A phenylalanine in a loop of HypC, a hydrogenase maturation factor from Pseudomonadota, was the most distinctive residue of the site: all three binding loops (CDRs) of the starting nanobody touched it. All structures and outcomes described here were computed predictions, not laboratory measurements.

Target sequence: MCLAVPGRILSLTGDDPLRRVGRVDFGGVVKEINLAFTPQARVGDHVLAHVGFAISVIDPAEARAILRQLQDLDGARHTP

Starting nanobody: EVQLVESGGGLVQAGGSLRLSCVASGITLENLPLAWYRQPPGNERDWVATILDEFTNYADSVKGRFTVSRDNAKNTLYLQMNSLEPEDTATYYCWDFSHDIWGQGTLVTVSS

Modelled complex:
């Protein structure tokens, strides 16, 4: 099972959509992500990232639900 | 020499189906980021679908009608096209992101 993590596109670089990269915010950590596989993605969009590629564009509610699930799992495992 | 060769295009009536193939030689397609694009007559190339590992993504205009897949044993990328519409008429290309290689294209014409 491959892990995909949600993030928000802050900026785009590259004139060629086939080679376009974006700066993506993963909860305060910004990384460069290849956007060649989500050519419809625009600044402000949420994406799922896998191995340095954006693999899909998701809406904000979906991104929040994924992050909440990760937080819930972490909380359930956290016992003193 | 690295080559991608598309095939399976042709003339089909609206509502019909076609399966396009993209056969690779000189490279192994497994684990590569791959895409289908199409170029309608008189227009620029439009993105259709992408595949990376088990993840696929589709343009809104084809979602639910087209399916991208890969057969690693045959070193072939497929595009299954169902419920074809006249607006799907285009030359279809496969693209290997890693090597920046395009096929020659296969023409799909959808008539009413």
């Amino acid at each position: 099972m491959c892990l995909a993590v949600p993030g928000r596109i802050l900026s785009l670089t590259g004139d060629d959509p086939l080679r376009r990269v974006g700066r993506v915010d993963f909860g305060g950590v910004v990384k460069e992500i290849n956007l060649a596989f989500t050519p419809q993605a625009r600044v402000g969009d949420h994406v799922l990232a896998h191995v340095g590629f954006a693999i899909s564009v998701i809406d904000p509610a979906e991104a929040r639900a994924i992050l909440r699930q990760l937080q819930d799992l972490d909380g359930a495992r956290h016992t003193p | 020499e690295v080559q991608l060769v598309e095939s399976g295009g042709g003339l089909v009536q609206a509502g019909g189906s076609l399966r396009l193939s993209c056969v690779a030689s000189g490279i192994t397609l497994e684990n590569l980021p791959l895409a289908w694009y199409r170029q309608p007559p008189g227009n620029e190339r439009d993105w259709v679908a992408t595949i990376l590992d088990e993840f696929t993504n589709y343009a809104d205009s084809v979602k639910g009608r087209f399916t991208v897949s890969r057969d690693n044993a045959k070193n072939t990328l497929y595009l299954q096209m169902n419920s074809l519409e006249p607006e799907d008429t285009a030359t279809y290309y496969c693209w290997d992101f890693s090597h920046d290689i395009w096929g020659q294209g296969t023409l799909v014409t959808v008539s009413s």

Numbering ran sequentially along each chain rather than by an antibody scheme, and residues not marked as the target's belonged to the binder. The loop phenylalanine, target F37, was joined by strand residues H50, F53 and I55 of the target. Each candidate was made from and compared with the working design, the best so far.

## Candidate 1

Here L to T at position 52 and F to W at position 97 sharply lowered predicted binding. L52 had covered target H50, V51 and F53, while F97 had met both target phenylalanines. No reliable pose emerged to separate the effects.

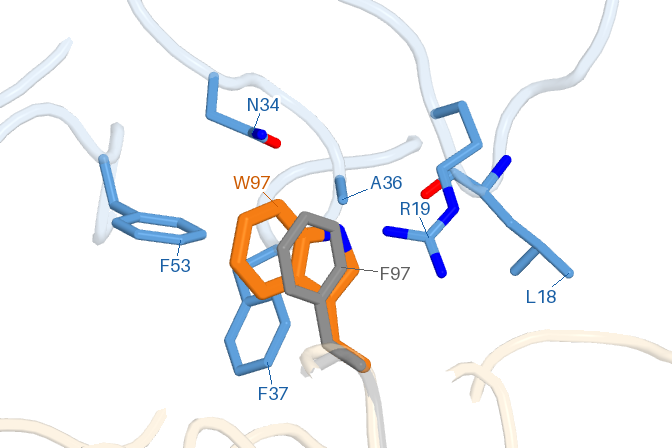
F to W at position 97 (old side chain gray, new orange), overlaid on the earlier pose beside target F37 and F53 (blue). Here and below, any dashes link polar atoms that lie close in one sampled model; the text follows the consensus of the predictions, so the two can differ.

## Candidate 2

Introduced together, L to I at position 34, D to A at 53, E to W at 54 and F to E at 55 were a large setback for modelled binding. The pose became uncertain, perhaps because D53's hydrogen bond to target H50 was removed and a charge replaced the ring against target I55.

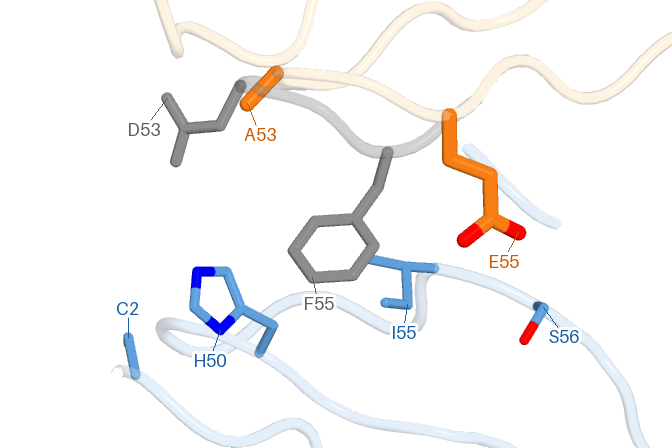
F to E at position 55 and D to A at 53, near target H50 and I55.

## Candidate 3

Under T to R at position 50, N to Y at 57, F to D at 97 and D to Y at 100, expected affinity moved steeply downward. No dependable complex was found. Two neighbours of target F37 had become charged, plausibly a poor match, and D100's salt bridge to target R19 was no longer possible.

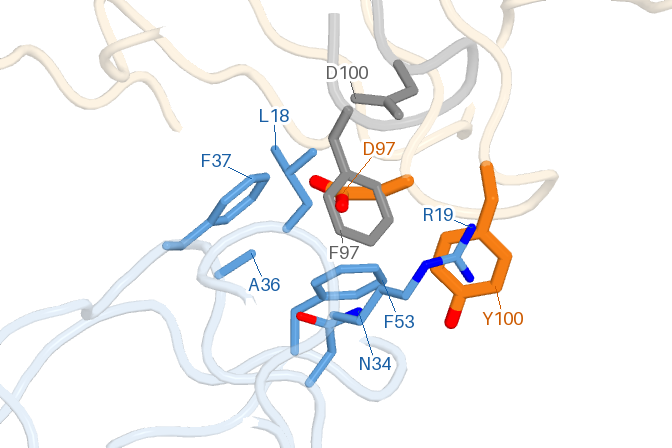
F to D at position 97 and D to Y at 100, near target R19 and F37.

## Candidate 4

Here L to I at position 29 and T to M at 50 raised predicted binding. Position 29 made no lasting contact either way. M50 gave up threonine's hydrogen bond to the backbone of target F37 but still lay against that residue, suggesting that nonpolar coverage mattered more. Both replacements were carried forward.

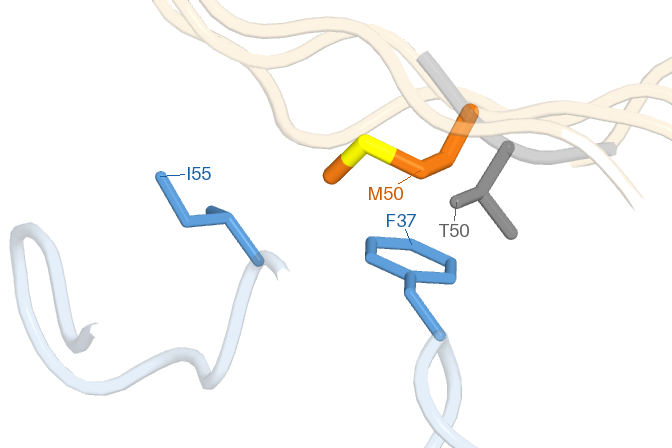
T to M at position 50, near target F37 and I55.

## Candidate 5

Introduced into this binder, L to P at position 34 and F to W at 97 were a setback for computed binding. W97 gained hydrogen bonds to target L18 and R19 but lost target A36, and E54 lost its packing against target C2. Proline, which gave up a glancing contact with target F37, may have strained the backbone.

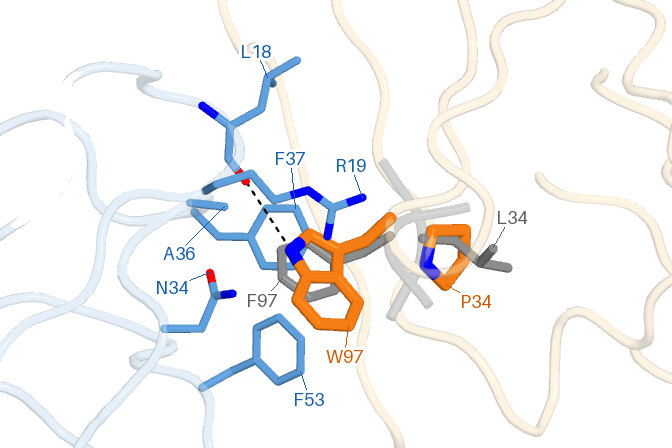
F to W at position 97 and L to P at 34, near target L18, R19 and F37.

## Candidate 6

Under M to F at position 50 and S to D at 98, predicted affinity moved upward. F50 reached target F53 as well as F37, probably extending the aromatic cluster, while position 98 remained outside the interface. Binder Y37 also gained contact with target F37. This became the working design.

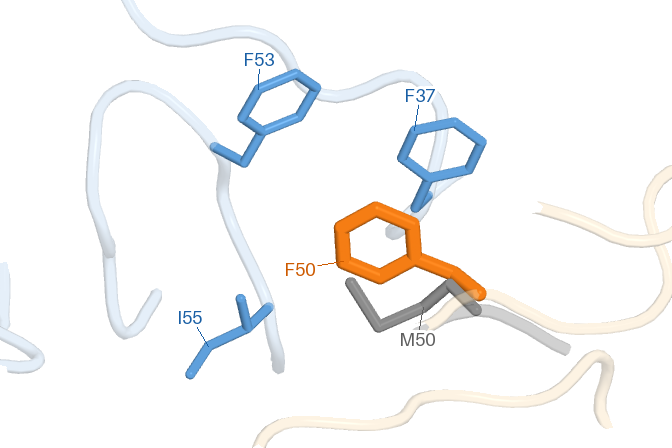
M to F at position 50, near target F37 and F53.

## Candidate 7

Here F to W at position 55 and F to Y at 97 lowered modelled binding. Both rings kept their partners and added hydrogen bonds, W55 to the backbone of target C2 and Y97 to target N34. The contacts did not explain the decline.

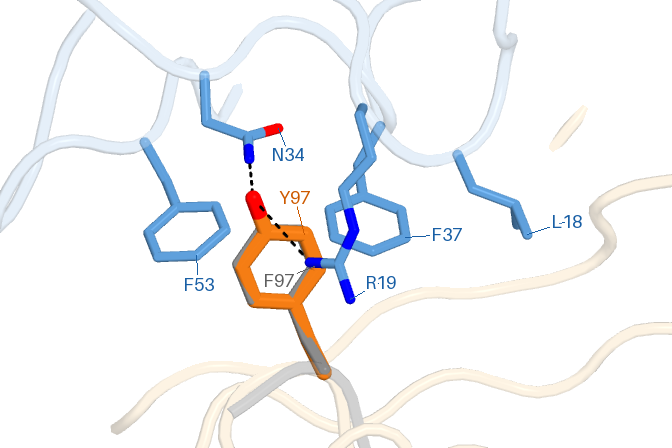
F to Y at position 97, near target N34, F37 and F53.

## Candidate 8

Introduced together, F to T at position 50 and F to K at 55 were a severe setback for predicted binding. The binder could not be placed reliably. It had lost one ring against target F37 and F53 and another against target A4, H50 and I55, a patch probably ill suited to lysine's charge.

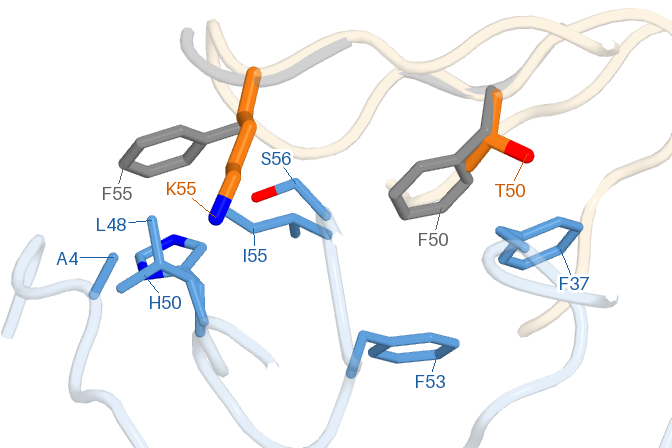
F to K at position 55 and F to T at 50, overlaid on the earlier pose beside target F37, H50 and I55.

## Candidate 9

Under L to A at position 52, F to D at 55, N to K at 57 and F to L at 97, expected affinity fell greatly. The pose was unresolved, but shrinking the side chains that had covered target H50, F53 and I55 plausibly removed too much hydrophobic surface.

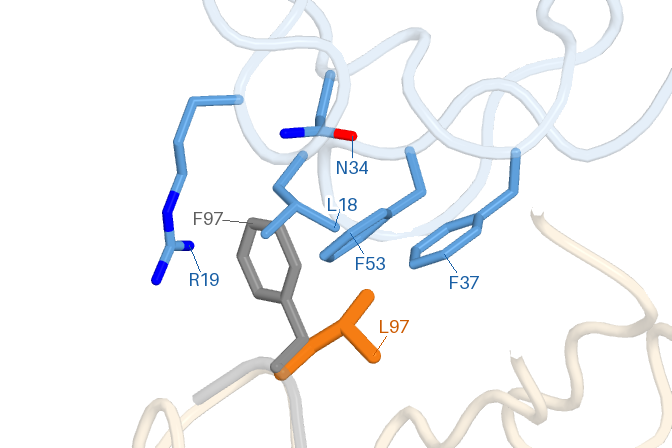
F to L at position 97, overlaid on the earlier pose beside target F37 and F53.

## Candidate 10

Here F to T at position 50 and F to Y at 97 greatly lowered computed binding. T50 hydrogen-bonded to the backbone of target F37, and Y97 to target N34. However, position 50 lost target F53, and binder A35, Y37 and W47 lost target F37. The polar gains apparently could not offset this.

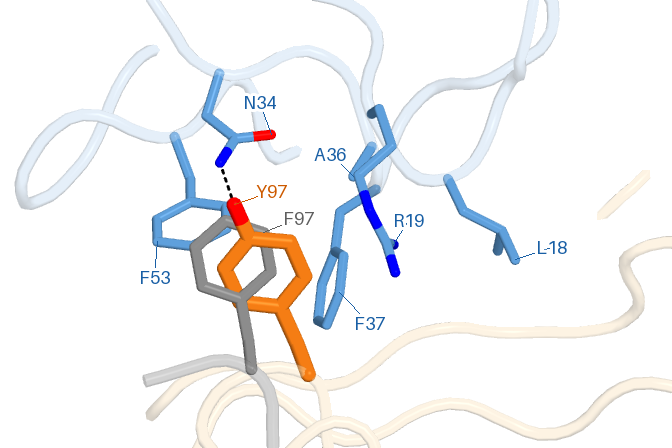
F to Y at position 97, near target N34, A36 and F37.

## Candidate 11

Introduced into this binder, F to L at position 55 and F to Y at 97 were a large setback for predicted binding. L55 kept target H50 and I55 but exchanged target A4 for C2, while Y97 lost target R19. Candidate 7 differed only in carrying W55 and suffered less, suggesting a preference for a ring there.

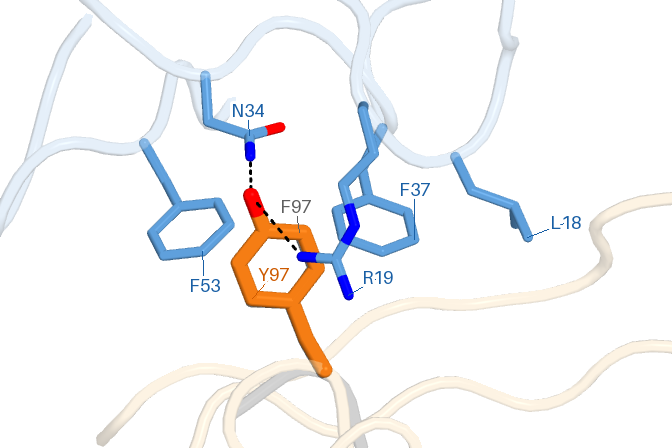
F to Y at position 97, near target R19, N34 and F53.

## Candidate 12

Under P to V at position 33 and F to L at 55, modelled affinity dropped sharply. P33 had rested against target F53, and F55 against target A4, H50 and I55. Without a trustworthy pose, lost loop rigidity and lost aromatic contact both remained possible causes.

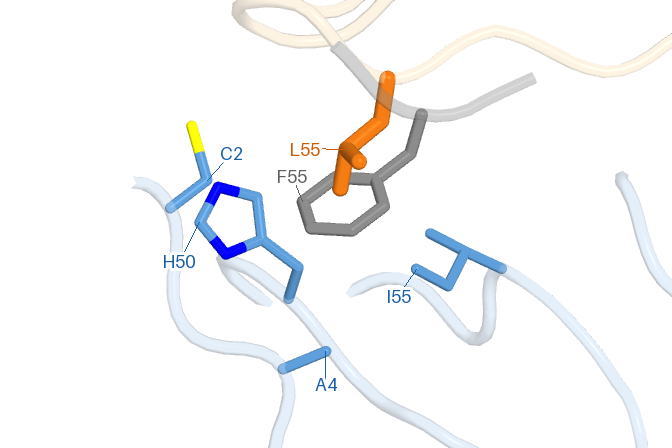
F to L at position 55, near target A4, H50 and I55.

## Candidate 13

Here L to M at position 52, F to I at 55, T to W at 56 and N to W at 57 strongly lowered expected binding. No clear pose emerged. The tryptophans may have crowded CDR2 where T56 had grazed target I55 and N57 had hydrogen-bonded to the backbone of target F37.

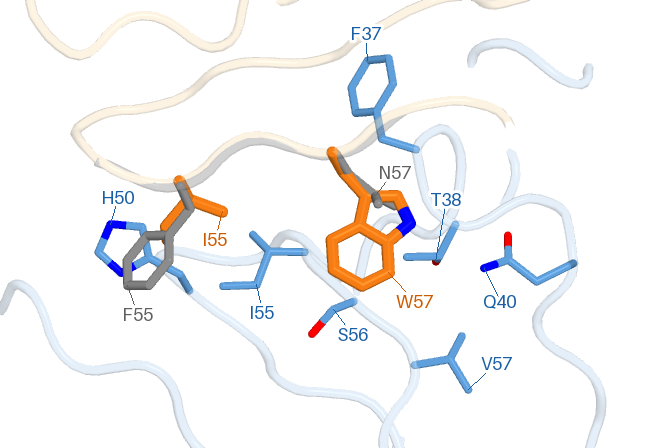
F to I at position 55 and N to W at 57, overlaid on the earlier pose beside target F37, H50 and I55.

## Candidate 14

Introduced together, F to M at position 50, E to I at 54, W to F at 95 and F to A at 97 were an improvement for predicted binding. M50 held target F37 and exchanged target F53 for I55. I54 settled against target C2, which glutamate had only brushed. F95 lost tryptophan's contacts with target L18, R19 and F37, whereas the small A97 still reached both target phenylalanines. Nonpolar gains in CDR2 may have outweighed losses in CDR3, although no replacement could be credited alone. All four entered the working design.

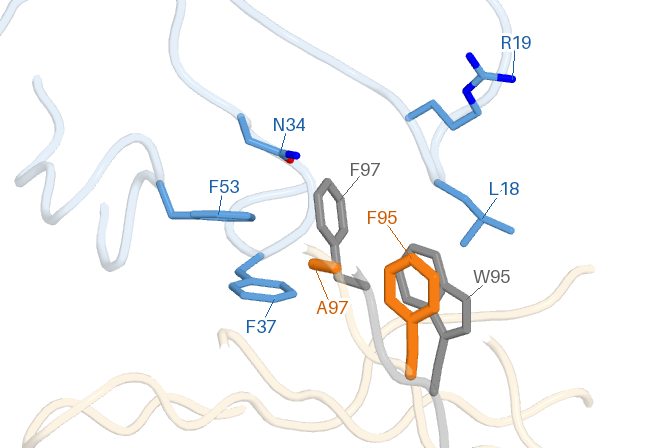
F to A at position 97 and W to F at 95, near target L18, F37 and F53.

## Candidate 15

Under I to L at position 29 and M to T at 50, computed affinity moved far downward. Position 29 again lay outside the interface. T50 touched target F37 but no longer target I55, and L52 lost target F53, consistent with a need for nonpolar reach at position 50.

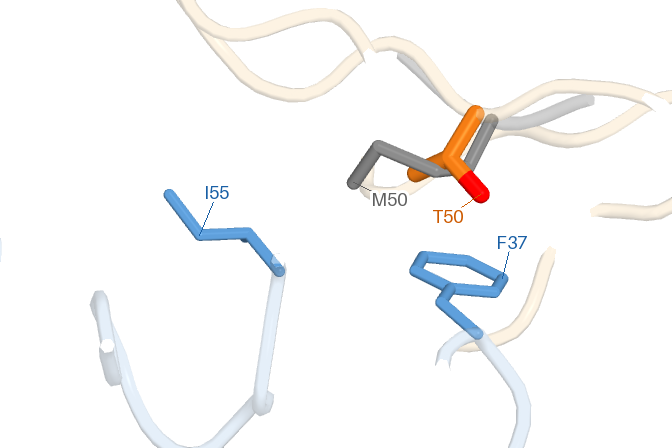
M to T at position 50, near target F37 and I55.

## Candidate 16

Here D to Y at position 53 and N to M at 57 sharply lowered predicted binding. D53 had hydrogen-bonded to target H50, and N57 to the backbone of target I55. Losing these polar anchors may explain why no convincing pose remained.

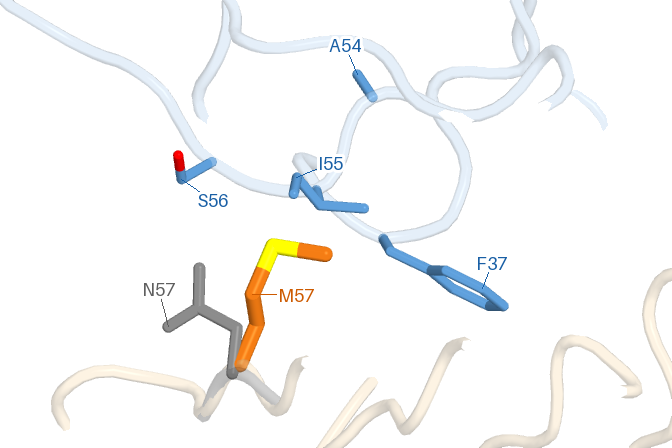
N to M at position 57, overlaid on the earlier pose beside target F37 and I55.

## Candidate 17

Introduced into this binder, D to L at position 53 and F to L at 55 were a major setback for modelled binding. The placement became uncertain. Both original residues had met target C2 and H50, and leucine offered the histidine neither a carboxylate nor a ring.

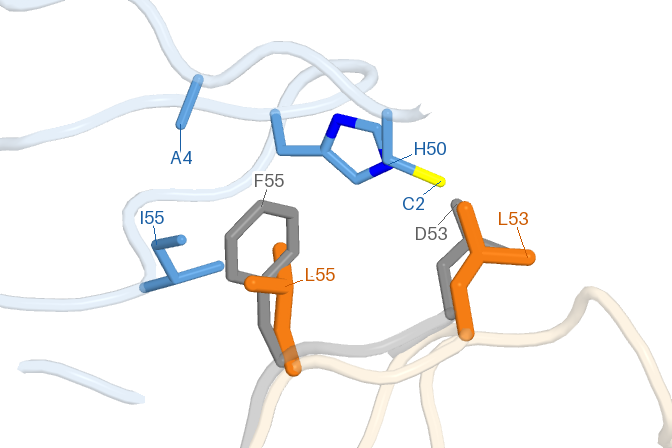
F to L at position 55 and D to L at 53, overlaid on the earlier pose beside target C2 and H50.

## Candidate 18

Under L to K at position 32, P to V at 33, F to L at 55 and F to W at 95, expected affinity fell steeply, leaving no reliable pose. Positions 32 and 95 had lacked stable contacts, so suspicion fell, as in candidate 12, on losing P33 beside target F53 and F55 beside target H50.

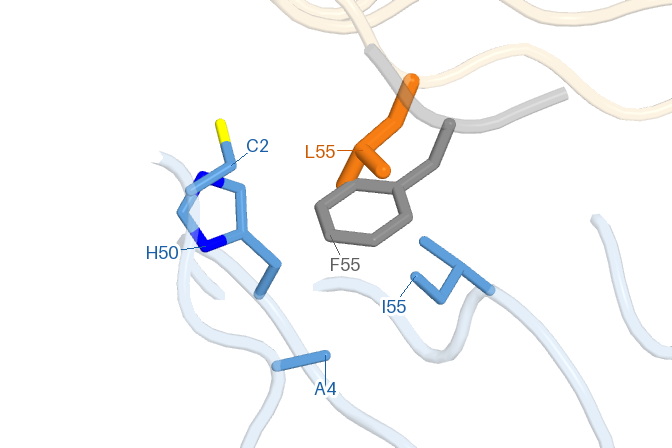
F to L at position 55, near target C2, A4 and H50.

## Candidate 19

Here L to I at position 52, I to N at 54, F to Y at 55 and N to G at 57 lowered predicted binding. I52 traded target H50 and V51 for F37, N54 and Y55 lost target C2, and G57 lost the hydrogen bond to target I55. Y55 retained target A4, H50 and I55, perhaps limiting the damage.

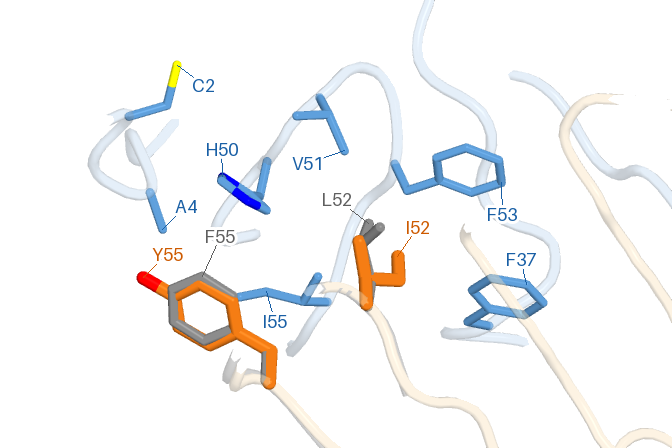
F to Y at position 55 and L to I at 52, near target H50, V51 and I55.

## What the predictions favored

Candidate 14 was the best design overall, carrying I29, M50, I54, F95 and A97. Its predicted binding far exceeded that of the start, and its interface was modelled with moderate confidence.

Final nanobody: EVQLVESGGGLVQAGGSLRLSCVASGITIENLPLAWYRQPPGNERDWVAMILDIFTNYADSVKGRFTVSRDNAKNTLYLQMNSLEPEDTATYYCFDADHDIWGQGTLVTVSS

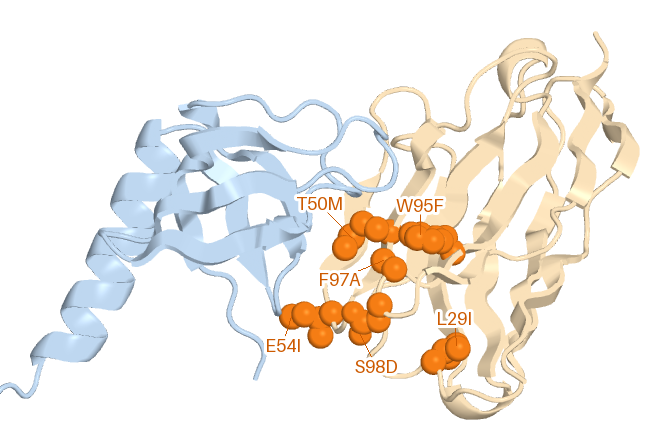
The final complex, with the target pale blue, the binder pale orange and side chains differing from the start as orange spheres.

Because every candidate combined replacements, preferences at single positions remained inferences. The predictions favored a largely nonpolar interface carried by CDR2: methionine or phenylalanine at position 50 against target F37, leucine at 52 across target H50, V51 and F53, and phenylalanine at 55 against target A4, H50 and I55. Isoleucine at 54 appeared to suit target C2, while D53 and N57 supplied hydrogen bonds. P33 and residue 97 covered the target phenylalanines, with alanine sufficient at 97 in the final context.

The predictions disfavored returning to threonine at position 50, placing charges at 50, 55 or 97, and enlarging 97 to tyrosine or tryptophan, even when hydrogen bonds were gained. They also favored leaving P33, L52, D53, F55 and N57 intact, since every candidate that replaced one of them fared worse.